Redesigning a minibinder against a V-type ATPase subunit

The target was a V-type ATPase 116kDa subunit family protein from Micromonospora, or possibly one domain of it.

Target sequence: MEEIAFPVLVGAALVEGVKFTYSQLGLFLERRRLSRQGEQPSTPEDLEIPSSIEVNGPLQLRDDVVEQHESEIQILHSLLRVSQNYENLDGREPQLRIVLGKAKSILDAVYGQEFRFGNGDDATFKVQNRLEDVHGKAVGADMGVINHGGHAEVDNQVLRVHESGEFTGARIDRVG

Starting minibinder sequence: SSKVRLTVRFIKKDDGDVEVWTRTFIILEEFFKVLGDEGDEENFEKLLYIFFGDNFDDEDFRMSVKIEKVN

This is the structural model for those sequences.
């Protein structure tokens, strides 16, 4: 079985993962450009790491590792650039996960620390429905998959379900 | 998302002998477009390595690519 090491991210965590990774690869390429021009790149200060990404330990950017992987960084950066259409991102897409996984390996090597991408604990989806009279079948929320770390809140206000009516508050095909 | 089929022919000439073989890859159209109209052969090889694990760094091979939109 083929297995892609990078996790399936959804919602804000997916967007944060793509944005953070793209930004970091861009920083690495800019440092290489300055170095080739004889300029000394500034030391990065406060690295802003999204809450969906965990890092345990000090971060020390190693320019020799950046140089070692420069051509791969360039291609991965370009691939992530075309992924900036966040409305159409699919965290299950194997080729996106491959890109993110290889970029993560470079981040880990450059900084000497493992970056753990995840969906976070506070992701919440809210659905509110207000129905007065239900004569047929109605479903308040029909959700396919809720990944690990995801939450759903469904609030249905139904005044009357008639004899021929049926109301289902939520339908979920799979959790986790 | 739209995909493209890449039919890659590898051609090697070795002292009068010609080797030709063909491989097919399916890749997201937006990712393939990263190469642009006049793709750098080295970058194309790295893109194939990234997505498919294939290593085509053999200097004796030339590549011919046919591109077809599939979705």
């Amino acid at each position: 079985m083929e297995e892609i090491a990078f996790p399936v991210l959804v919602g804000a965590a997916l967007v944060e993962g793509v944005k953070f990774t793209y930004s970091q690869l861009g920083l690495f390429l800019e440092r290489r450009r300055l170095s080739r021009q004889g300029e000394q790149p500034s030391t990065p200060e406060d690295l802003e790491i999204p809450s969906s990404i965990e890092v345990n330990g000090p971060l020390q950017l190693r320019d020799d590792v950046v140089e070692q992987h420069e051509s791969e960084i360039q291609i991965l950066h370009s691939l992530l650039r075309v992924s900036q259409n966040y409305e159409n991102l699919d965290g299950r897409e194997p080729q996106l996960r491959i890109v993110l996984g290889k970029a993560k390996s470079i981040l880990d090597a450059v900084y000497g620390q493992e970056f753990r991408f995840g969906n976070g604990d506070d992701a919440t989806f809210k659905v509110q429905n207000r129905l007065e009279d239900v004569h047929g079948k109605a479903v308040g929320a029909d959700m396919g998959v809720i990944n690990h770390g995801g939450h759903a809140e469904v609030d249905n206000q139904v005044l009357r379900v008639h004899e021929s009516g049926e109301f289902t508050g939520a339908r979920i095909d799979r959790v986790g | 998302s739209s995909k493209v089929r890449l039919t890659v022919r590898f051609i090697k000439k070795d002292d009068g002998d010609v080797e030709v073989w063909t491989r097919t890859f399916i890749i997201l159209e937006e990712f393939f477009k990263v190469l642009g109209d006049e793709g750098d052969e080295e970058n194309f090889e790295k893109l194939l390595y990234i997505f498919f694990g294939d290593n085509f760094d053999d200097e004796d091979f030339r590549m011919s690519v046919k591109i077809e939109k599939v979705n």

All structures and outcomes here were predicted by computer rather than measured.

The first variant made the binder replacements Asn43→Leu + Lys46→Tyr + Phe51→Gln, and it was predicted to bind far less strongly than the starting design, which remained the baseline. Originally, Asn43 and Lys46 lay against target Ile75, Lys46 hydrogen-bonded to target Ser71, and Phe51 met target Leu79, Gln95, Ile98 and Val99. The variant had no reliable placement on the target, and no single replacement could be blamed.

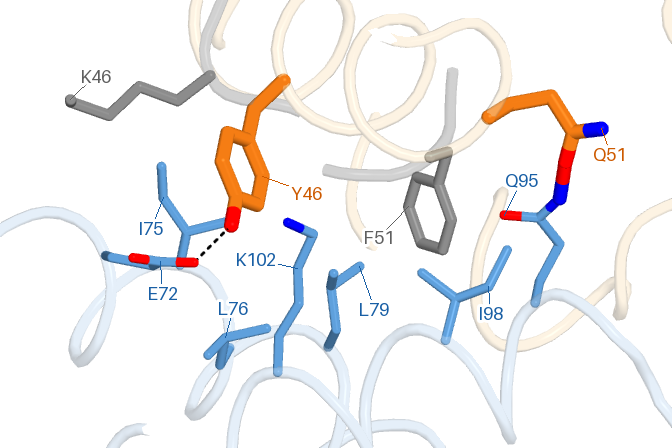
Binder Phe51→Gln and Lys46→Tyr, with old side chains in gray, new ones in orange, and target residues including Ile75, Leu79 and Gln95 in blue. In every panel, a dashed line is a polar contact in that particular model; the text follows the consensus of the predictions, so the two can differ.

The binder with Phe51→Leu was a stronger predicted hit than the baseline and took its place. Leucine, in the second helix, only grazed target Gln95, Ile98 and Val99 and no longer reached Leu79, while binder Ile50 gained contact with target Glu72. A smaller hydrophobic side chain may have let the helix settle more comfortably.

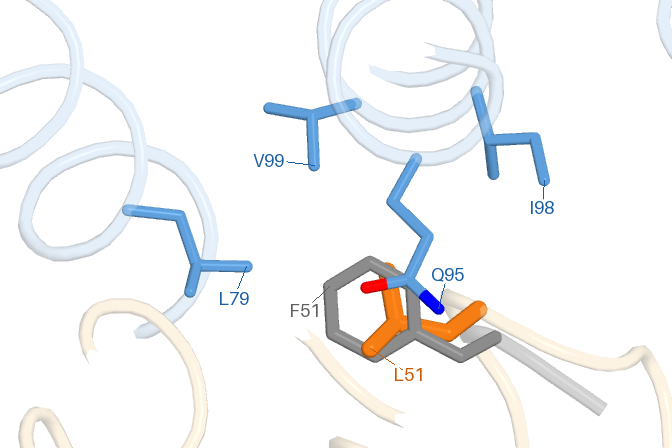
Binder Phe51→Leu beside target Leu79, Gln95, Ile98 and Val99.

Predicted affinity for the Phe31→Gln + Leu47→Phe + Leu51→Trp variant fell sharply. In the baseline, Phe31 of the first helix sat among target Leu79, Val82, Gln95, Leu96 and Val99, with binder Leu47 also touching Leu79. No dependable complex emerged. Putting a polar group in this largely greasy patch, crowding it with larger rings, or both could have been responsible.

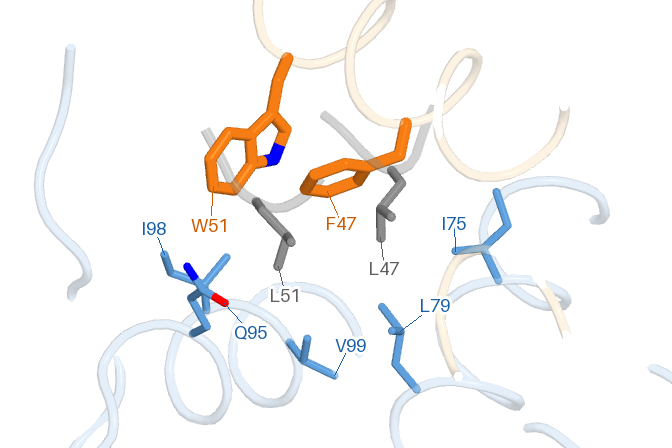
Binder Leu51→Trp and Leu47→Phe, overlaid on the baseline pose near target Ile75, Leu79, Ile98 and Val99.

With Asn43→Leu applied alone, predicted binding was greatly reduced. Asn43, in the second helix, had rested on target Ile75, a seemingly suitable partner for leucine, yet the variant could not be positioned with confidence. That contact did not explain the loss.

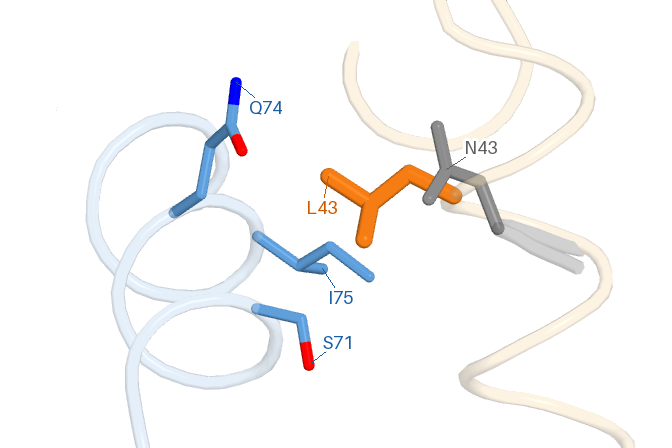
Binder Asn43→Leu, overlaid on the baseline pose near target Ser71, Gln74 and Ile75.

When the binder was edited by Leu28→Pro, it was expected to bind much less strongly. Leu28, on the second strand, had leaned on target Glu93 and Gln95 and made a backbone hydrogen bond to Gln95. The variant's placement was uncertain, but proline lacks an amide hydrogen and restricts the backbone, so it plausibly disturbed this arrangement.

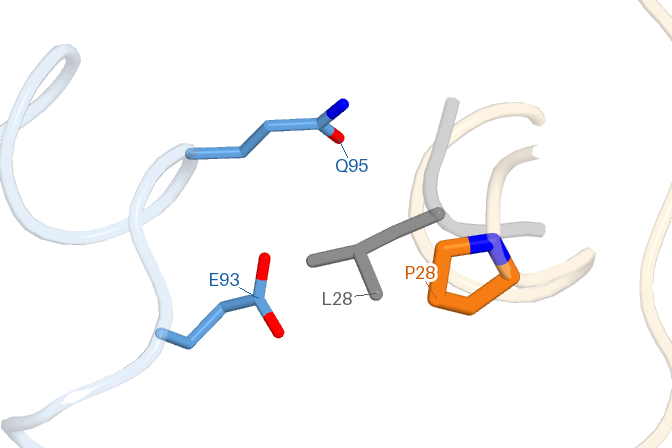
Binder Leu28→Pro, overlaid on the baseline pose beside target Glu93 and Gln95.

The binder with Leu28→Pro + Glu30→Phe + Lys46→Thr was a far weaker predicted hit than the baseline. Where Glu30 had only brushed target Val82, Phe30 spread over Val82, Ser83, Tyr86 and Leu89. Thr46 traded target Ser71 for Ile75, which binder Leu47 also reached, and binder Lys3 formed a salt bridge with target Glu93. However, binder positions 26 and 28 both lost their backbone hydrogen bonds to target Gln95, which may have outweighed those gains.

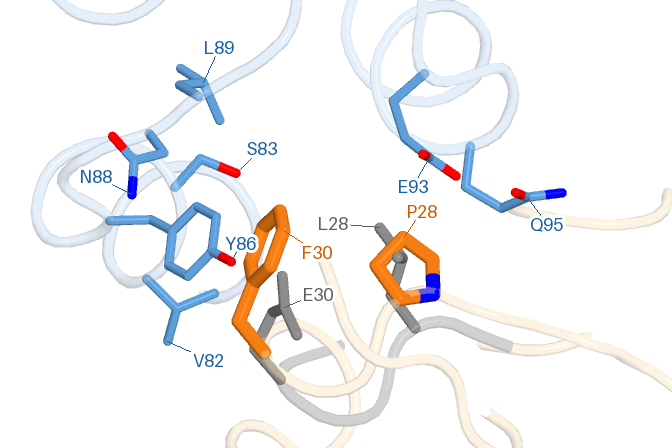
Binder Glu30→Phe and Leu28→Pro with target residues including Val82, Tyr86, Glu93 and Gln95.

Predicted affinity for the Ser1→Glu + Ile26→Leu + Glu30→Tyr variant stayed about the same, and the baseline was kept. Unlike Ser1, which had no steady partner, Glu1 hydrogen-bonded to target Tyr86, though it also approached the like charge of target Asp90. Leu26 preserved the backbone bond to target Gln95, and Tyr30 covered target Val82, Ser83 and Tyr86. These effects were perhaps small, or offset one another.

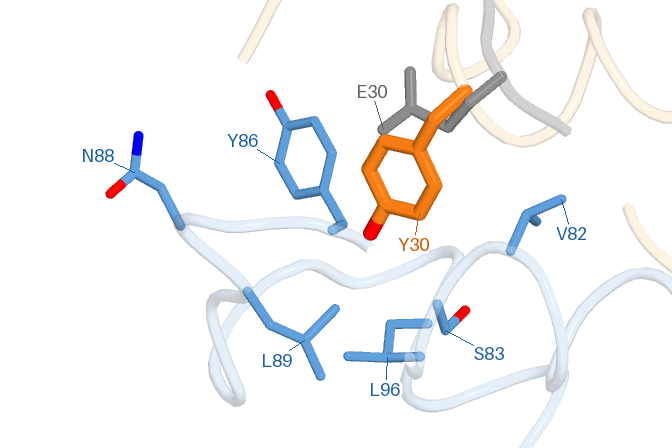
Binder Glu30→Tyr with target residues including Val82, Ser83 and Tyr86.

With Glu30→Phe applied alone, modelled binding was roughly maintained, leaving the baseline unchanged. The ring extended from the first helix to target Val82, Ser83, Tyr86 and Leu89, where glutamate had hardly reached Val82. Covering more surface was not enough by itself.

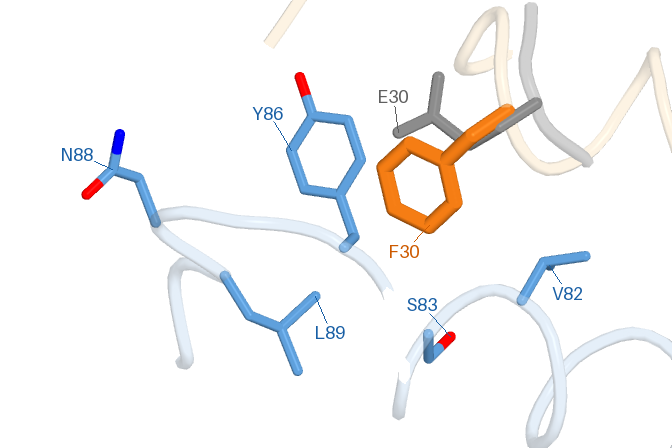
Binder Glu30→Phe beside target Val82, Ser83, Tyr86, Asn88 and Leu89.

Edited by Glu42→Lys, the binder was predicted to bind about as strongly as before, and the replacement was not kept. Neither side chain at this second-helix position made lasting contact with the target, which probably explained why reversing the charge mattered so little.

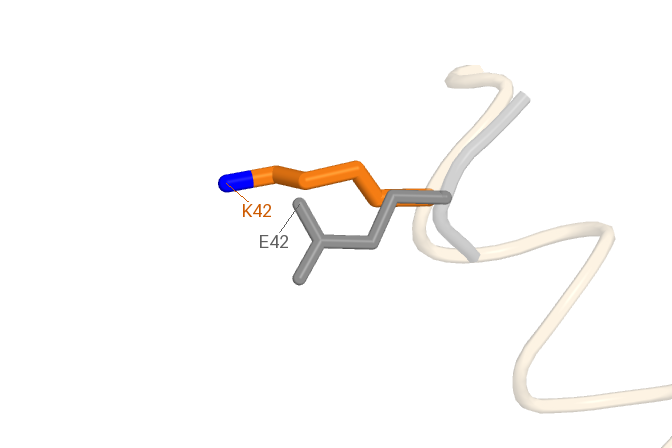
Binder Glu42→Lys, with no target residue close enough to be drawn.

The binder with Phe52→Leu was a much weaker predicted hit than the baseline. Phe52 had only skimmed target Gln95, yet the variant lacked a convincing bound arrangement. So slight a contact did not account for the drop, and the ring may instead have supported the binder's own fold.

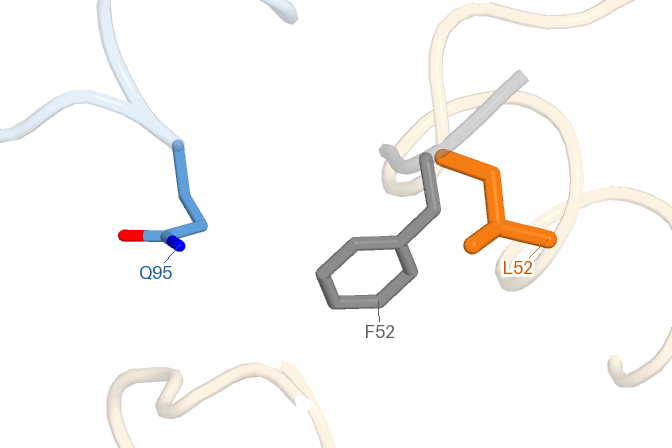
Binder Phe52→Leu beside target Gln95.

Predicted affinity for the Lys46→His variant dropped steeply. Lys46 had lain against target Ser71 and hydrogen-bonded to it, whereas the histidine variant gave no trustworthy pose. A rigid ring may have fitted poorly where the flexible lysine had been.

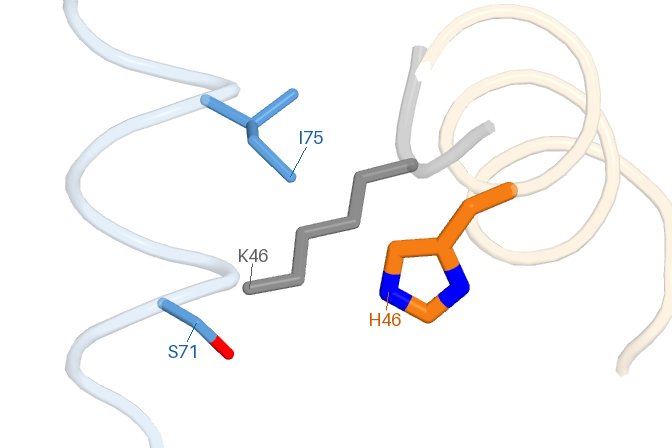
Binder Lys46→His beside target Ser71 and Ile75.

With Val18→Lys + Glu30→Phe + Lys46→Thr applied, predicted binding was enhanced, and all three replacements entered the baseline. Position 18, in a loop, had no steady target contact before or after. Phe30 rested on target Val82 and Tyr86, while Thr46 gave up the bond to target Ser71 and sat against Glu72 and Ile75. Binder Leu47 also gained target Ile75, and binder Tyr49 gained target Glu72, suggesting that the short threonine let the second helix fit more closely. Since Glu30→Phe alone had been neutral, the gain probably needed at least one of its companions, but neither was tested alone.

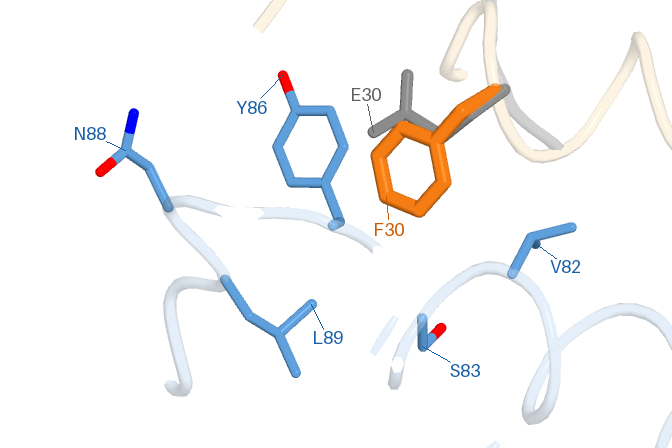
Binder Glu30→Phe with target residues including Val82, Tyr86 and Leu89.

When this baseline was edited by Leu28→Gln + Leu47→Ile + Tyr49→Phe, it was predicted to bind far less strongly. Gln28 kept only faint contact with target Glu93 and Gln95, Ile47 lost target Leu79, and Phe49 let go of target Glu72. The binder shifted, bringing its Phe25, Ile27 and Leu35 against target Ile98, Gln95 and Leu79, respectively. Meanwhile, both backbone bonds to Gln95 disappeared, and binder Phe31 lost target Val82 and Leu96. The new contacts apparently could not substitute for the old.

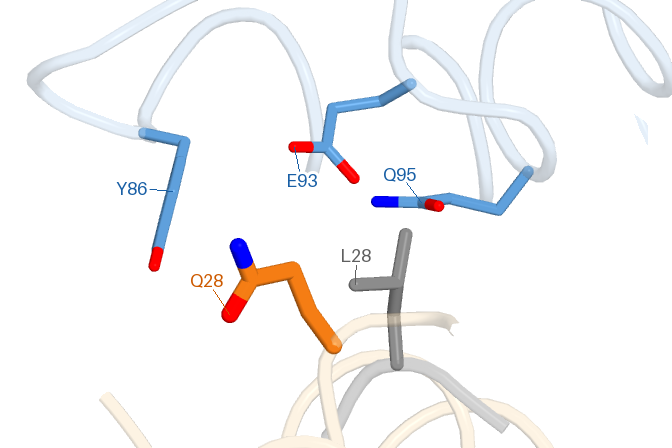
Binder Leu28→Gln beside target Tyr86, Glu93 and Gln95.

The binder with Phe30→Glu + Glu42→Arg + Ile50→Met was a far weaker predicted hit than the baseline. Phe30 had covered target Val82 and Tyr86, Glu42 had just reached target Ser71, and Ile50 had nestled against target Ile75 and Leu76. The variant found no reliable placement. Disturbing the two hydrophobic contacts was a plausible cause, though the replacements could not be separated.

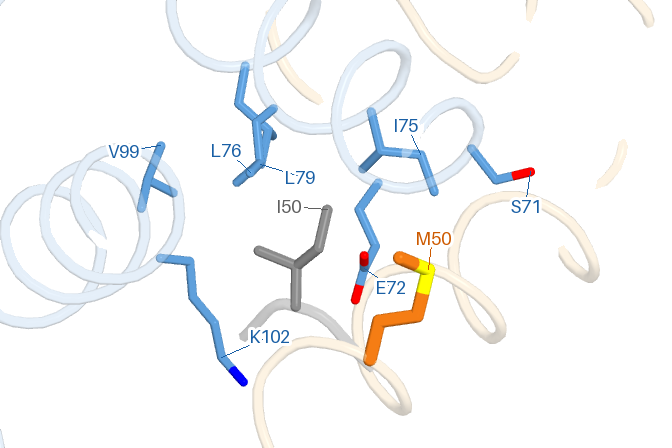
Binder Ile50→Met with target residues including Glu72, Ile75, Leu76 and Lys102.

Predicted affinity for the Leu28→Pro variant of the newer baseline went down sharply. Leucine's contacts with target Glu93 and Gln95 again gave way to an uncertain pose. The extra contacts along the helices seemingly did not make up for a disturbed strand.

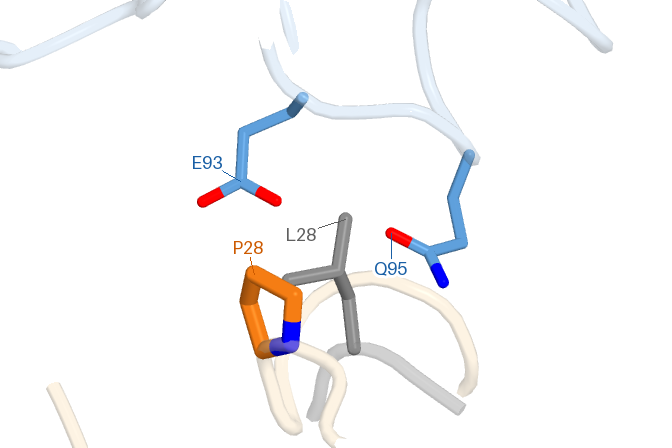
Binder Leu28→Pro beside target Glu93 and Gln95.

With Asn43→Leu applied to the same baseline, predicted binding was reduced, though less severely than before. Leucine touched target Ile75 as asparagine had, but binder Leu47 lost its contact with that residue while binder Ile50 gained target Lys102. This hinted at a less favorable seating of the second helix.

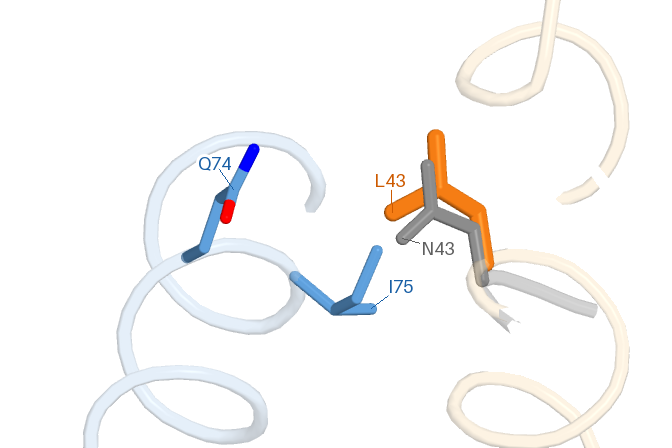
Binder Asn43→Leu beside target Gln74 and Ile75.

Edited by Leu28→Pro + Glu38→Ile + Asn43→Leu, the binder was expected to bind much less strongly. Loop position 38 newly reached target Ile75, and Leu43 added target Ser71 and Gln74. Binder Phe30 gained target Ser83 and Leu89, and binder Lys3 formed a salt bridge with target Glu93. Pro28 still touched target Glu93 and Gln95, but both backbone bonds to Gln95 were gone, as in an earlier proline variant. Binder Phe31 also lost target Leu96, and binder Tyr49 lost target Glu72. Again, the losses seemed to matter more.

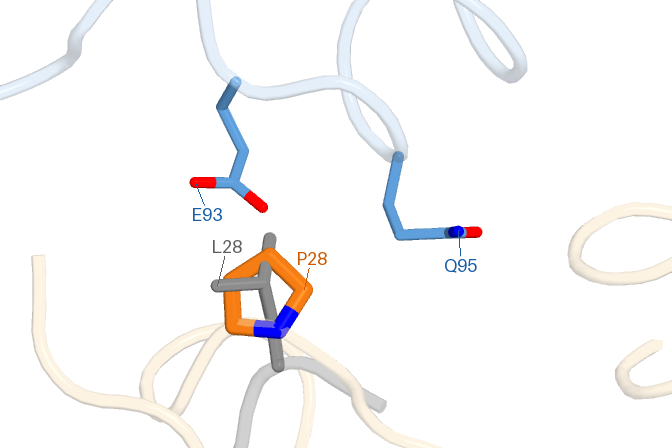
Binder Leu28→Pro with target Glu93 and Gln95.

The binder with Ile27→His + Phe30→Trp + Tyr49→Arg was a far weaker predicted hit than the baseline. Ile27 had lightly touched target Gln95, Phe30 had lain on target Val82 and Tyr86, and Tyr49 had met target Glu72. Arginine could in principle pair with that glutamate, but without a credible complex the cause of the decline remained unresolved.

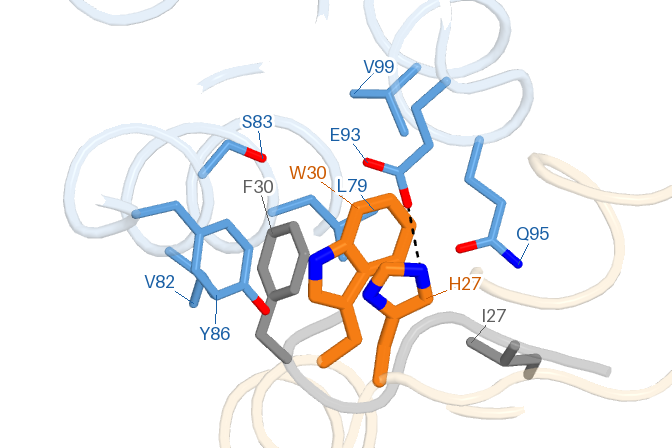
Binder Phe30→Trp and Ile27→His with target residues including Val82, Tyr86 and Gln95.

The best design overall carried Val18→Lys + Glu30→Phe + Lys46→Thr + Phe51→Leu. Its interface was modelled with confidence, and it was predicted to bind far better than the starting design.

Final sequence: SSKVRLTVRFIKKDDGDKEVWTRTFIILEFFFKVLGDEGDEENFETLLYILFGDNFDDEDFRMSVKIEKVN

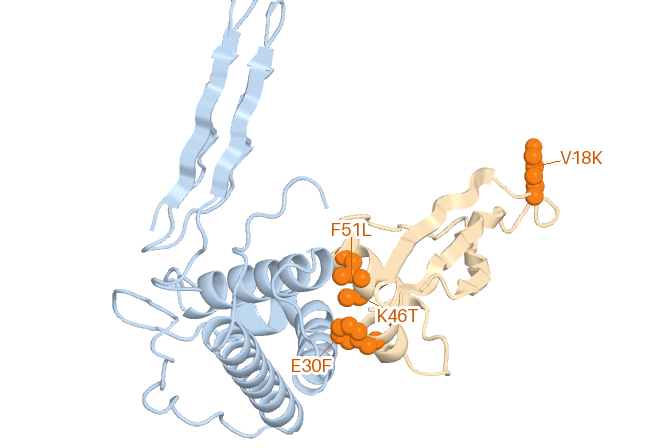
The whole final complex, with the target in pale blue, the binder in pale orange, and side chains that differ from the start as orange spheres.

The predictions favored a binder that laid hydrophobic side chains along the target's helices and held target Gln95 through the backbone of binder Ile26 and Leu28. In the first helix, aromatic Phe31 occupied the patch around target Leu79, Val82, Leu96 and Val99, flanked by binder Val34 and by binder Phe30, which reached target Tyr86. In the second, aliphatic Leu47 and Ile50 covered target Ile75, Leu76 and Leu79, and binder Tyr49 met target Glu72. Leucine was preferred to phenylalanine at binder position 51, polar asparagine was preferred to leucine at 43, and compact threonine suited 46 as part of a combination.

The predictions disfavored proline at binder position 28, histidine at 46 and leucine in place of Phe52, and they cast doubt on glutamine at 28 or 31, which was tried only alongside other replacements. Extra contacts elsewhere never rescued a variant that had lost its backbone hydrogen bonds to target Gln95.